# Fitting a two-helix minibinder to a phasin domain

The starting design is a 63-residue minibinder, two helices joined by a loop, lying against a largely helical site on a phasin domain-containing protein from Oxalobacteraceae.

Target sequence: MNSFVETISPAAKNHVEARIDYFSDLTVATLQSVRKLSEVNLQFSRDWLQDSTEALRTALLTPATERAPADTPSIEQVAHKLQAWQQQLNQVATEFQTSINQVVQQHAPQAARTATELAEAVTQKAAAQADQQLRLHKAAGKEILDQAHQFAAVATQNRSMEQPASMQSADGEGNKN

Starting binder: QSLFANAFNKVFKAYVVNASLYKLYAAIKKAAEDDDDDSDEEVLSAYSFYQSAVEWAEEDENQ

In silico complex, binder last:
């Protein structure tokens, strides 16, 4: 076992644990928001079914002479219920965003601390070996991620005209002549 | 709707960063077992890839 791995391994373990806790809390917040969204939609669907069933019963079983205009849903009453449902959906979306941002901020100090500790451990051991080698590996990794990001962006946007232009746009440094 | 997309995007970015970090941790564990110069270089390469994933995730947050 070499001392390089022994120095980095505790810092890497601490950072992995911090990242696991962060992702776990993100996942829980997401699942809770999905549950709330489902509850809002189910409550709206149940209320819609109950209103529709009551209107049908009134139409079939209530004589016309006993019906009041208030027994018939108006366009304004339906629009108000749809607007209320939309407001509930917006509130769930806002609460989801707030919950995610709270998880991010709750974990930020530990994430920064463990990331700094890992970076210091790697830098301390790599400083004598090859700062150039670390920079070369970082550049190669970024190039691979940039290609994956461009592929994902093209697949998402349904417009593929950007593939060659994106590579040429990244070539702005060659423009010194 | 855009608030849901933004929040899901943060979760997706966290997943990608965590996947790159797990790859680094696996390389560290392998280097501890193999005691080999190629293992140390693989650890540094995996760390560089992890840093690139973090930069990618932070870059998109500003947009």
């Amino acid at each position: 076992m070499n001392s390089f791995v022994e120095t980095i391994s505790p810092a890497a373990k601490n950072h992995v644990e911090a990242r696991i806790d962060y992702f776990s809390d993100l996942t829980v917040a997401t699942l809770q928001s999905v549950r709330k969204l489902s509850e809002v939609n189910l409550q709206f669907s149940r209320d819609w079914l109950q209103d529709s069933t009551e209107a049908l019963r009134t139409a079939l079983l209530t004589p016309a002479t006993e019906r009041a205009p208030a027994d018939t849903p108006s366009i304004e009453q339906v629009a108000h219920k749809l607007q209320a449902w939309q407001q509930q959906l917006n509130q769930v979306a806002t609460e989801f965003q707030t919950s995610i941002n709270q998880v991010v901020q709750q974990h930020a100090p530990q994430a920064a601390r463990t990331a700094t500790e890992l970076a210091e451990a790697v830098t301390q051991k790599a400083a004598a070996q090859a700062d150039q080698q670390l920079r070369l590996h970082k550049a190669a990794g970024k190039e691979i991620l940039d290609q994956a990001h461009q592929f994902a962006a093209v697949a998402t946007q349904n417009r593929s005209m950007e593939q060659p232009a994106s590579m040429q746009s990244a070539d702005g440094e060659g423009n010194k002549n | 709707q855009s608030l849901f997309a933004n929040a899901f995007n943060k979760v997706f970015k966290a997943y990608v960063v965590n996947a790159s970090l797990y790859k680094l941790y696996a390389a560290i564990k392998k280097a501890a077992e193999d005691d080999d110069d190629d293992s140390d270089e693989e650890v540094l390469s995996a760390y560089s890839f992890y840093q690139s994933a973090v930069e990618w995730a932070e870059e998109d947050e500003n947009q």

The binder's first helix supplies most of the interface. Its Phe4, Ala7 and Phe8 gather around target Phe96, its Asn18 hydrogen-bonds to target Arg19, and its Leu21 and Tyr25 rest on target Val16. The second helix covers target Phe4 and reaches the patch around target Val122.

All structures and binding outcomes here come from prediction, and none has been measured. Each variant edits the binder and is compared with the baseline, the best design so far.

## The Phe96 patch and the binder's second helix

What happens with Phe8 to Tyr and Ser45 to His? Phe8 lies against target Thr30 and Phe96, while Ser45 has no stable partner.

Result: The pair is predicted to be neutral, and the baseline stays. Tyr8 only grazes target Phe96, and His45 brushes target Ile144. Close packing by a ring at position 8 may be dispensable.

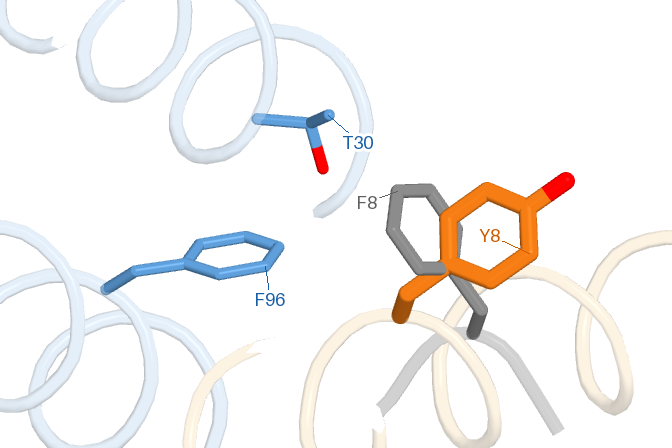
Phe8 to Tyr, with the old side chain in gray, the new one in orange, and target Thr30 and Phe96 in blue. Here and below, any dashes link polar atoms that lie close in one sampled model; the text follows the consensus of the predictions, so the two can differ.

What about Ser52 to Gln and Glu55 to Tyr, at second-helix positions that make no lasting contact with the target?

Result: Computed binding is about the same, and neither edit is kept. The new side chains find no partners either, which probably explains it.

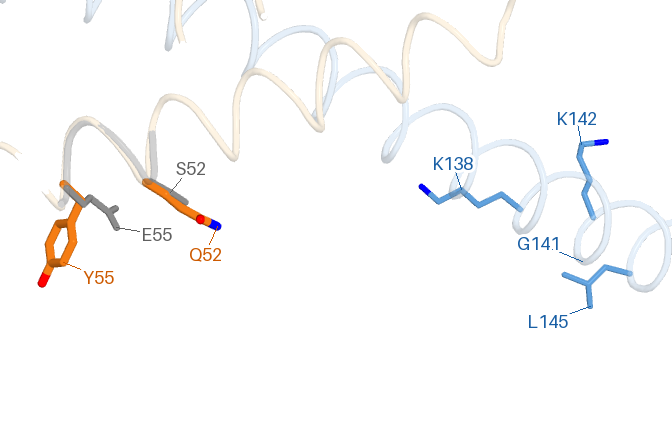
Ser52 to Gln and Glu55 to Tyr, with target Lys138, Gly141, Lys142 and Leu145.

How does Phe8 to Leu fare alongside Asp37 to Glu? The Phe8 ring touches target Thr30 and Phe96, whereas Asp37, early in the second helix, has no regular contact.

Result: This variant is predicted to bind better and becomes the baseline. Leu8 keeps target Phe96 but leaves Thr30, Glu37 stays unengaged, and binder Asp35 now meets target Asn2. Leucine may fit the nonpolar patch more comfortably, though the gain cannot be assigned to either edit.

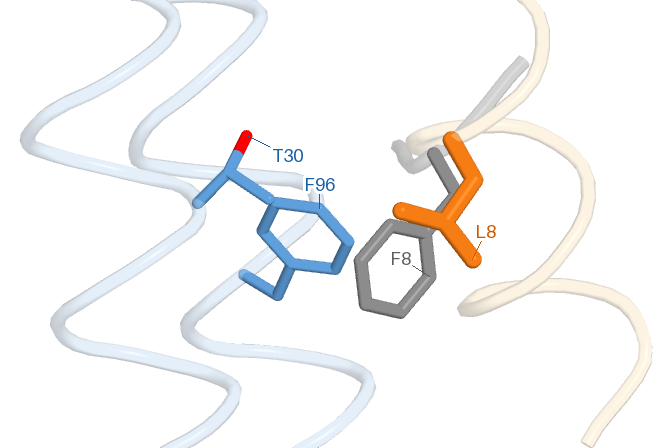
Phe8 to Leu beside target Thr30 and Phe96.

What follows from Asp40 to Arg and Glu61 to Leu? Asp40 hydrogen-bonds to target Asn2 and leans on target Phe4. Glu61, near the binder's end, has no steady partner.

Result: Computed binding goes down sharply, and the pair is dropped. The binder can no longer be placed reliably, so there are no contacts to show whether one edit or the combination is responsible.

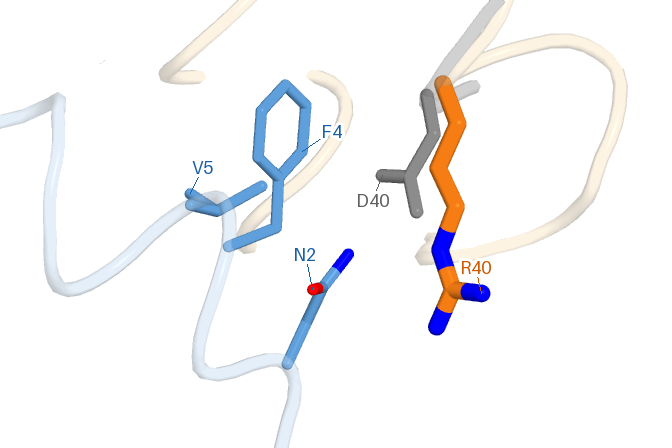
Asp40 to Arg, overlaid on the earlier pose, with target Asn2, Phe4 and Val5.

## Around target Arg19, Phe4 and Val122

What do Leu21 to Phe and Glu55 to Ser do? Leu21 sits on the first helix among target His15, Val16 and Arg19, while Glu55 is unengaged.

Result: The variant is predicted to bind worse and is set aside. Phe21 keeps the same neighbors and Ser55 gains none, but the binder shifts, and its Ala14, Val17 and Asn18 each lose an interaction with target Arg19. The bulkier ring plausibly pushes this stretch out of alignment.

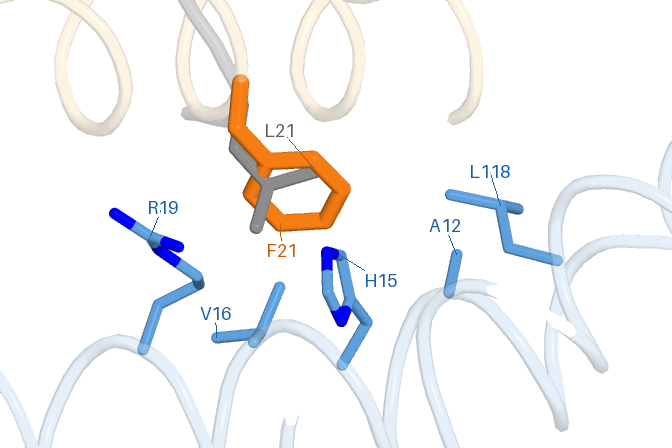
Leu21 to Phe among target Ala12, His15, Val16, Arg19 and Leu118.

How does the second helix respond to Leu44 to Arg and Glu55 to Arg? Of the original residues, only Leu44 has a contact, with target Phe4.

Result: The edits are predicted to be strongly deleterious and are discarded. No dependable pose emerges. Placing a charge where leucine covered an aromatic ring is a likely cause, although Arg55 could contribute.

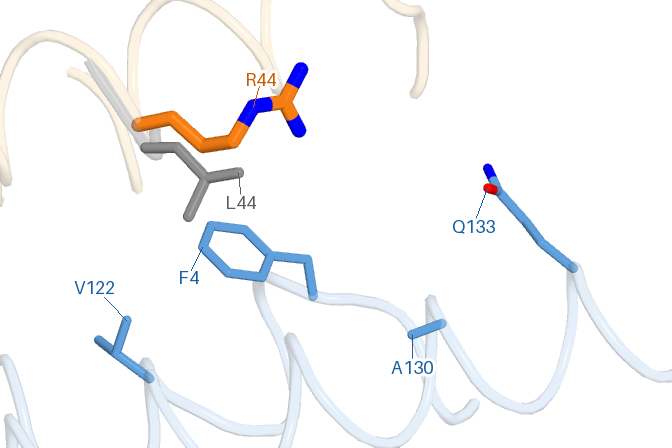
Leu44 to Arg, with target Phe4, Val122, Ala130 and Gln133.

What comes of Tyr47 to Phe with Phe49 to Leu? Tyr47 rests on target Leu118 and Val122, and Phe49 on target Ile144 and Leu145.

Result: Computed binding goes down, so the baseline holds. In a shifted pose, Phe47 meets target Ala119 and Val122, while Leu49 loses touch with the target. Binder Asp40 trades its hydrogen bond to target Asn2 for a salt bridge to target Lys125. Either the missing hydroxyl or the lost packing at position 49 could be to blame.

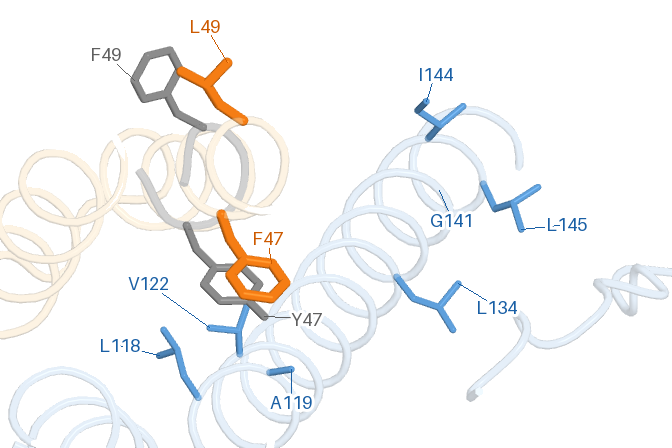
Tyr47 to Phe and Phe49 to Leu, with target Leu118, Ala119, Val122, Ile144 and Leu145.

## The opening turns of the first helix

What is the effect of Phe4 to Met and Leu8 to Asn? Binder Phe4 nestles among target Leu37, Ala93 and Phe96, and Leu8 also touches that last ring.

Result: The variant is predicted to bind far worse and is not kept. Its placement on the target becomes uncertain. Removing a ring while making a neighbor polar probably breaks up the hydrophobic cluster.

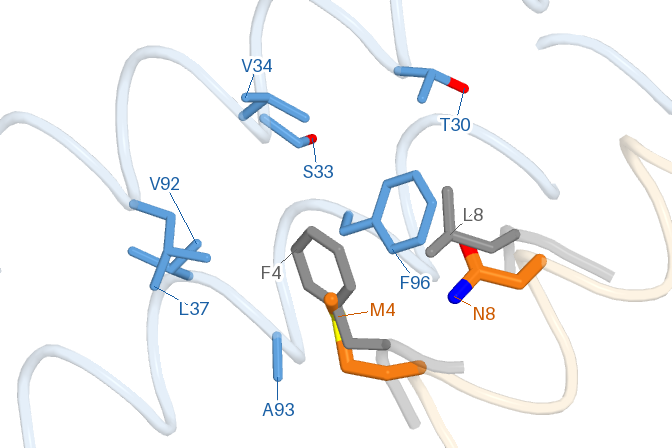
Phe4 to Met and Leu8 to Asn, with target Thr30, Leu37, Ala93 and Phe96.

What about Asn9 to Ser alone? Asn9 adjoins that cluster but has no consistent target contact.

Result: The edit is predicted to be neutral and is left behind. Ser9 is equally unengaged. The binder shifts, bringing its Ala7 to target Ile100 and its Ala14 to target Tyr22 while its Phe4 leaves target Leu37, so gains and losses may cancel.

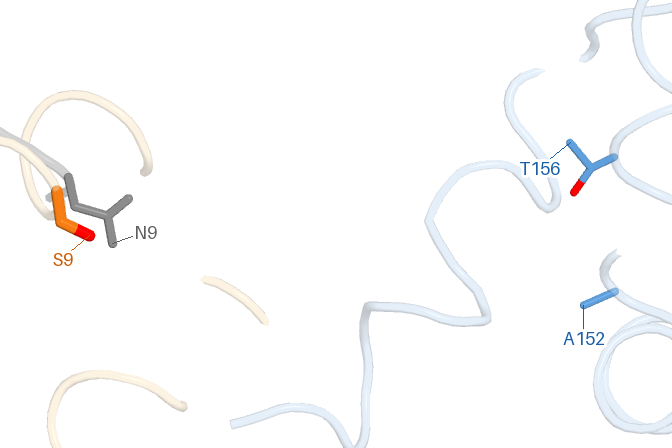
Asn9 to Ser, with target Ala152 and Thr156.

How does Val11 to Gln play out? Val11 makes only glancing contact with target Phe23, Leu26, Thr30 and Ile100.

Result: Computed binding goes down steeply, with no trustworthy pose, and Val11 stays. Here a single edit is responsible. The surroundings are mostly nonpolar, and a longer side chain carrying an amide probably finds too little room or too few hydrogen-bond partners. Even a light contact can mark a demanding position.

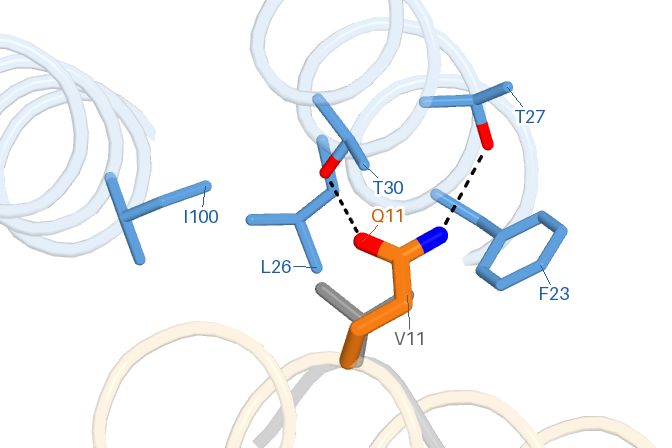
Val11 to Gln among target Phe23, Leu26, Thr27, Thr30 and Ile100.

## Along the second helix and across to Arg19

What happens with Glu41 to Asp and Glu55 to Pro? Glu41 lies against target His137, and Glu55 has no partner.

Result: The pair is predicted to be highly deleterious and is rejected. The binder moves, and neither new residue holds a contact. Proline lacks the backbone hydrogen a helix relies on and may distort the fold, while the shorter Asp41 may fall short of target His137.

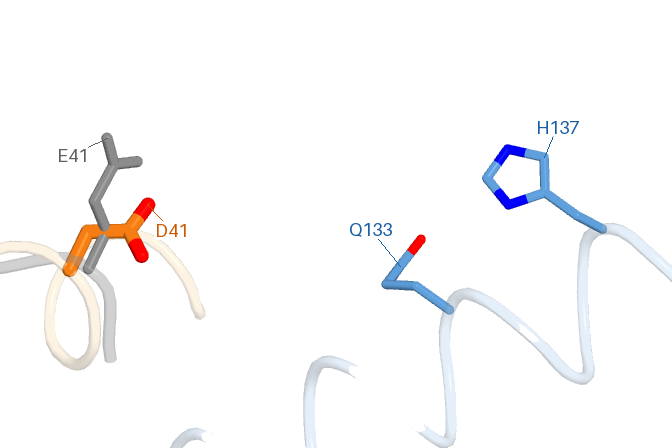
Glu41 to Asp beside target Gln133 and His137.

What do Trp56 to Phe and Asn62 to Asp change? Trp56 just brushes target His149, as Asn62 does target Pro164.

Result: Computed binding stays roughly level, and the baseline is unchanged. Both faint contacts disappear, suggesting that they contributed little.

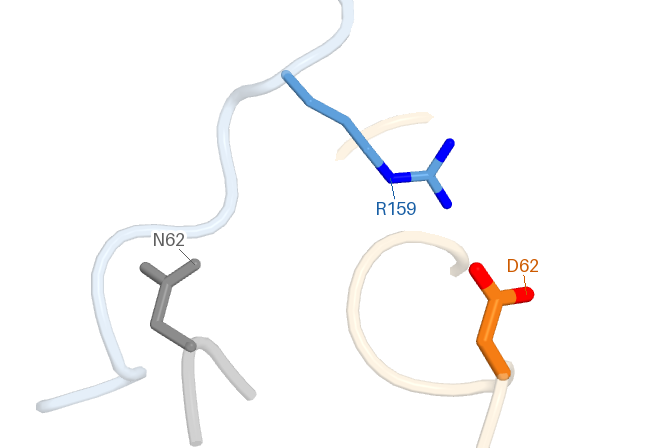
Asn62 to Asp near target Arg159, with the old binder overlaid on the new pose.

How do Val17 to Trp and Tyr47 to Leu fare? Val17, on the first helix, touches target Arg19, and Tyr47 covers target Leu118 and Val122.

Result: This variant is predicted to bind much worse and is dropped. No clear binding position survives. Tryptophan might crowd target Arg19, and leucine might cover its patch less well than a ring, but the effects cannot be separated.

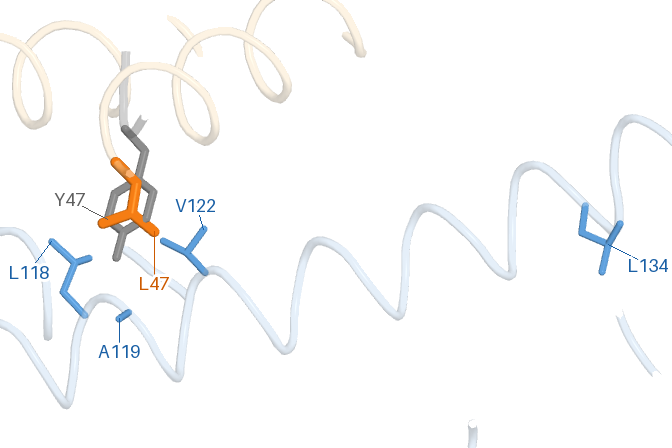
Tyr47 to Leu, with target Leu118, Ala119, Val122 and Leu134.

## The target's N-terminus and the Gln97 patch

What does Ala32 to Glu do? Ala32 sits late in the first helix, against target Val5.

Result: The edit is predicted to be beneficial and joins the baseline. Glu32 retains target Val5 and adds a hydrogen bond to target Ser9, while a shift brings binder Ala31 onto that same valine. Glutamate seems to suit this spot because its carbon stem can pack while its tip reaches a hydroxyl.

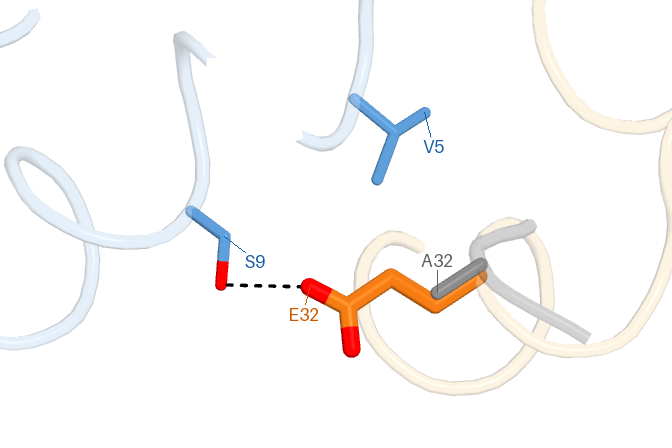
Ala32 to Glu beside target Val5 and Ser9.

What about Leu3 to Phe and Asp35 to Thr? Leu3 contacts target Ala93 and Gln97, and Asp35, in the loop, touches target Asn2.

Result: Computed binding goes down, and neither edit carries forward. Phe3 keeps only target Gln97, Thr35 meets target Met1 instead of Asn2, and binder Tyr22 loses target Val16 and Ile20. Those distant losses suggest that the first helix sits less snugly.

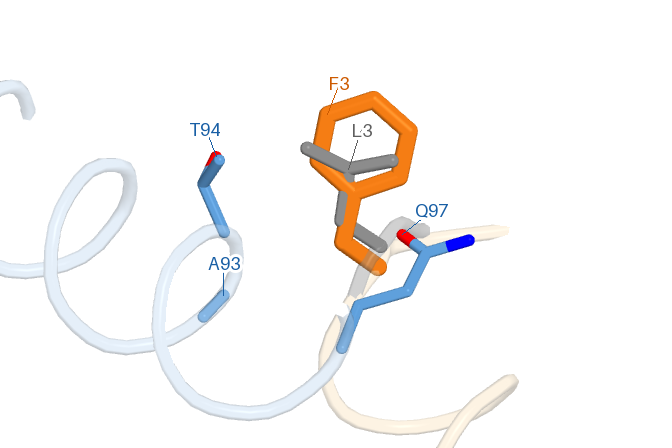
Leu3 to Phe, with target Ala93, Thr94 and Gln97.

What comes of pairing Ala7 to Ser with Asp40 to Arg? Ala7 touches target Phe96, Gln97 and Ile100. Asp40 hydrogen-bonds to target Asn2 and rests on target Phe4.

Result: The variant is predicted to bind better and becomes the baseline. Ser7 keeps only target Phe96 and Arg40 only target Phe4, but binder Leu3 gains target Thr94 and binder Phe4 gains target Val92. These mixed changes do not clearly explain the gain. Arg40 also appeared in the steep loss alongside Leu61, so either that partner caused the damage or arginine's effect depends on its context.

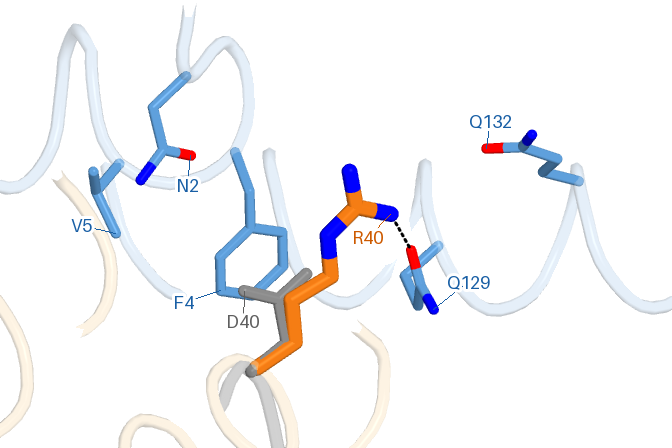
Asp40 to Arg, with target Asn2, Phe4, Val5, Gln129 and Gln132.

## The interface as a whole

This last baseline is the best design overall and is predicted to bind far better than the start, with a confidently modelled interface. It carries Ala7 to Ser, Phe8 to Leu, Ala32 to Glu, Asp37 to Glu and Asp40 to Arg.

Final binder: QSLFANSLNKVFKAYVVNASLYKLYAAIKKAEEDDDEDSREEVLSAYSFYQSAVEWAEEDENQ

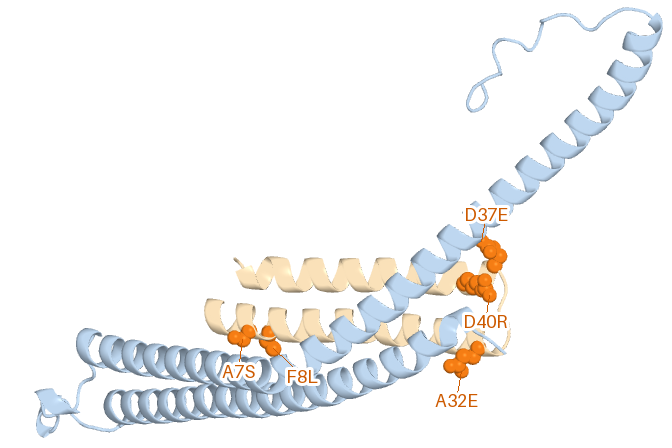
The final complex, with the target in pale blue, the binder in pale orange, and side chains that differ from the start as orange spheres.

The predictions favor a long first helix with a well-fitted nonpolar face. Binder Leu3, Phe4 and Leu8 cover the region around target Ala93 and Phe96, with a small residue at position 7 and a compact hydrophobic one at 11. Farther along, binder Asn18 hydrogen-bonds to target Arg19, while the binder's Tyr15, Val17, Leu21, Tyr22, Tyr25 and Ile28 continue the packing. On the second helix, Val43 and Leu44 provide nonpolar cover for target Phe4, and Tyr47 sets a ring against target Val122.

At the edges, the models favor polar side chains that reach a partner: binder Glu32 to target Ser9, supported in the final complex by binder Lys10, Glu37 and Tyr50 bonding to target Asn101, Gln129 and His15, respectively.

The clearest thing to avoid is glutamine at binder position 11. Less certainly, because the edits came in pairs, the predictions also disfavor stripping hydrophobic bulk from positions 4 and 8, large rings at 3, 17 or 21, a charge at 44, replacing Tyr47, and proline within the second helix.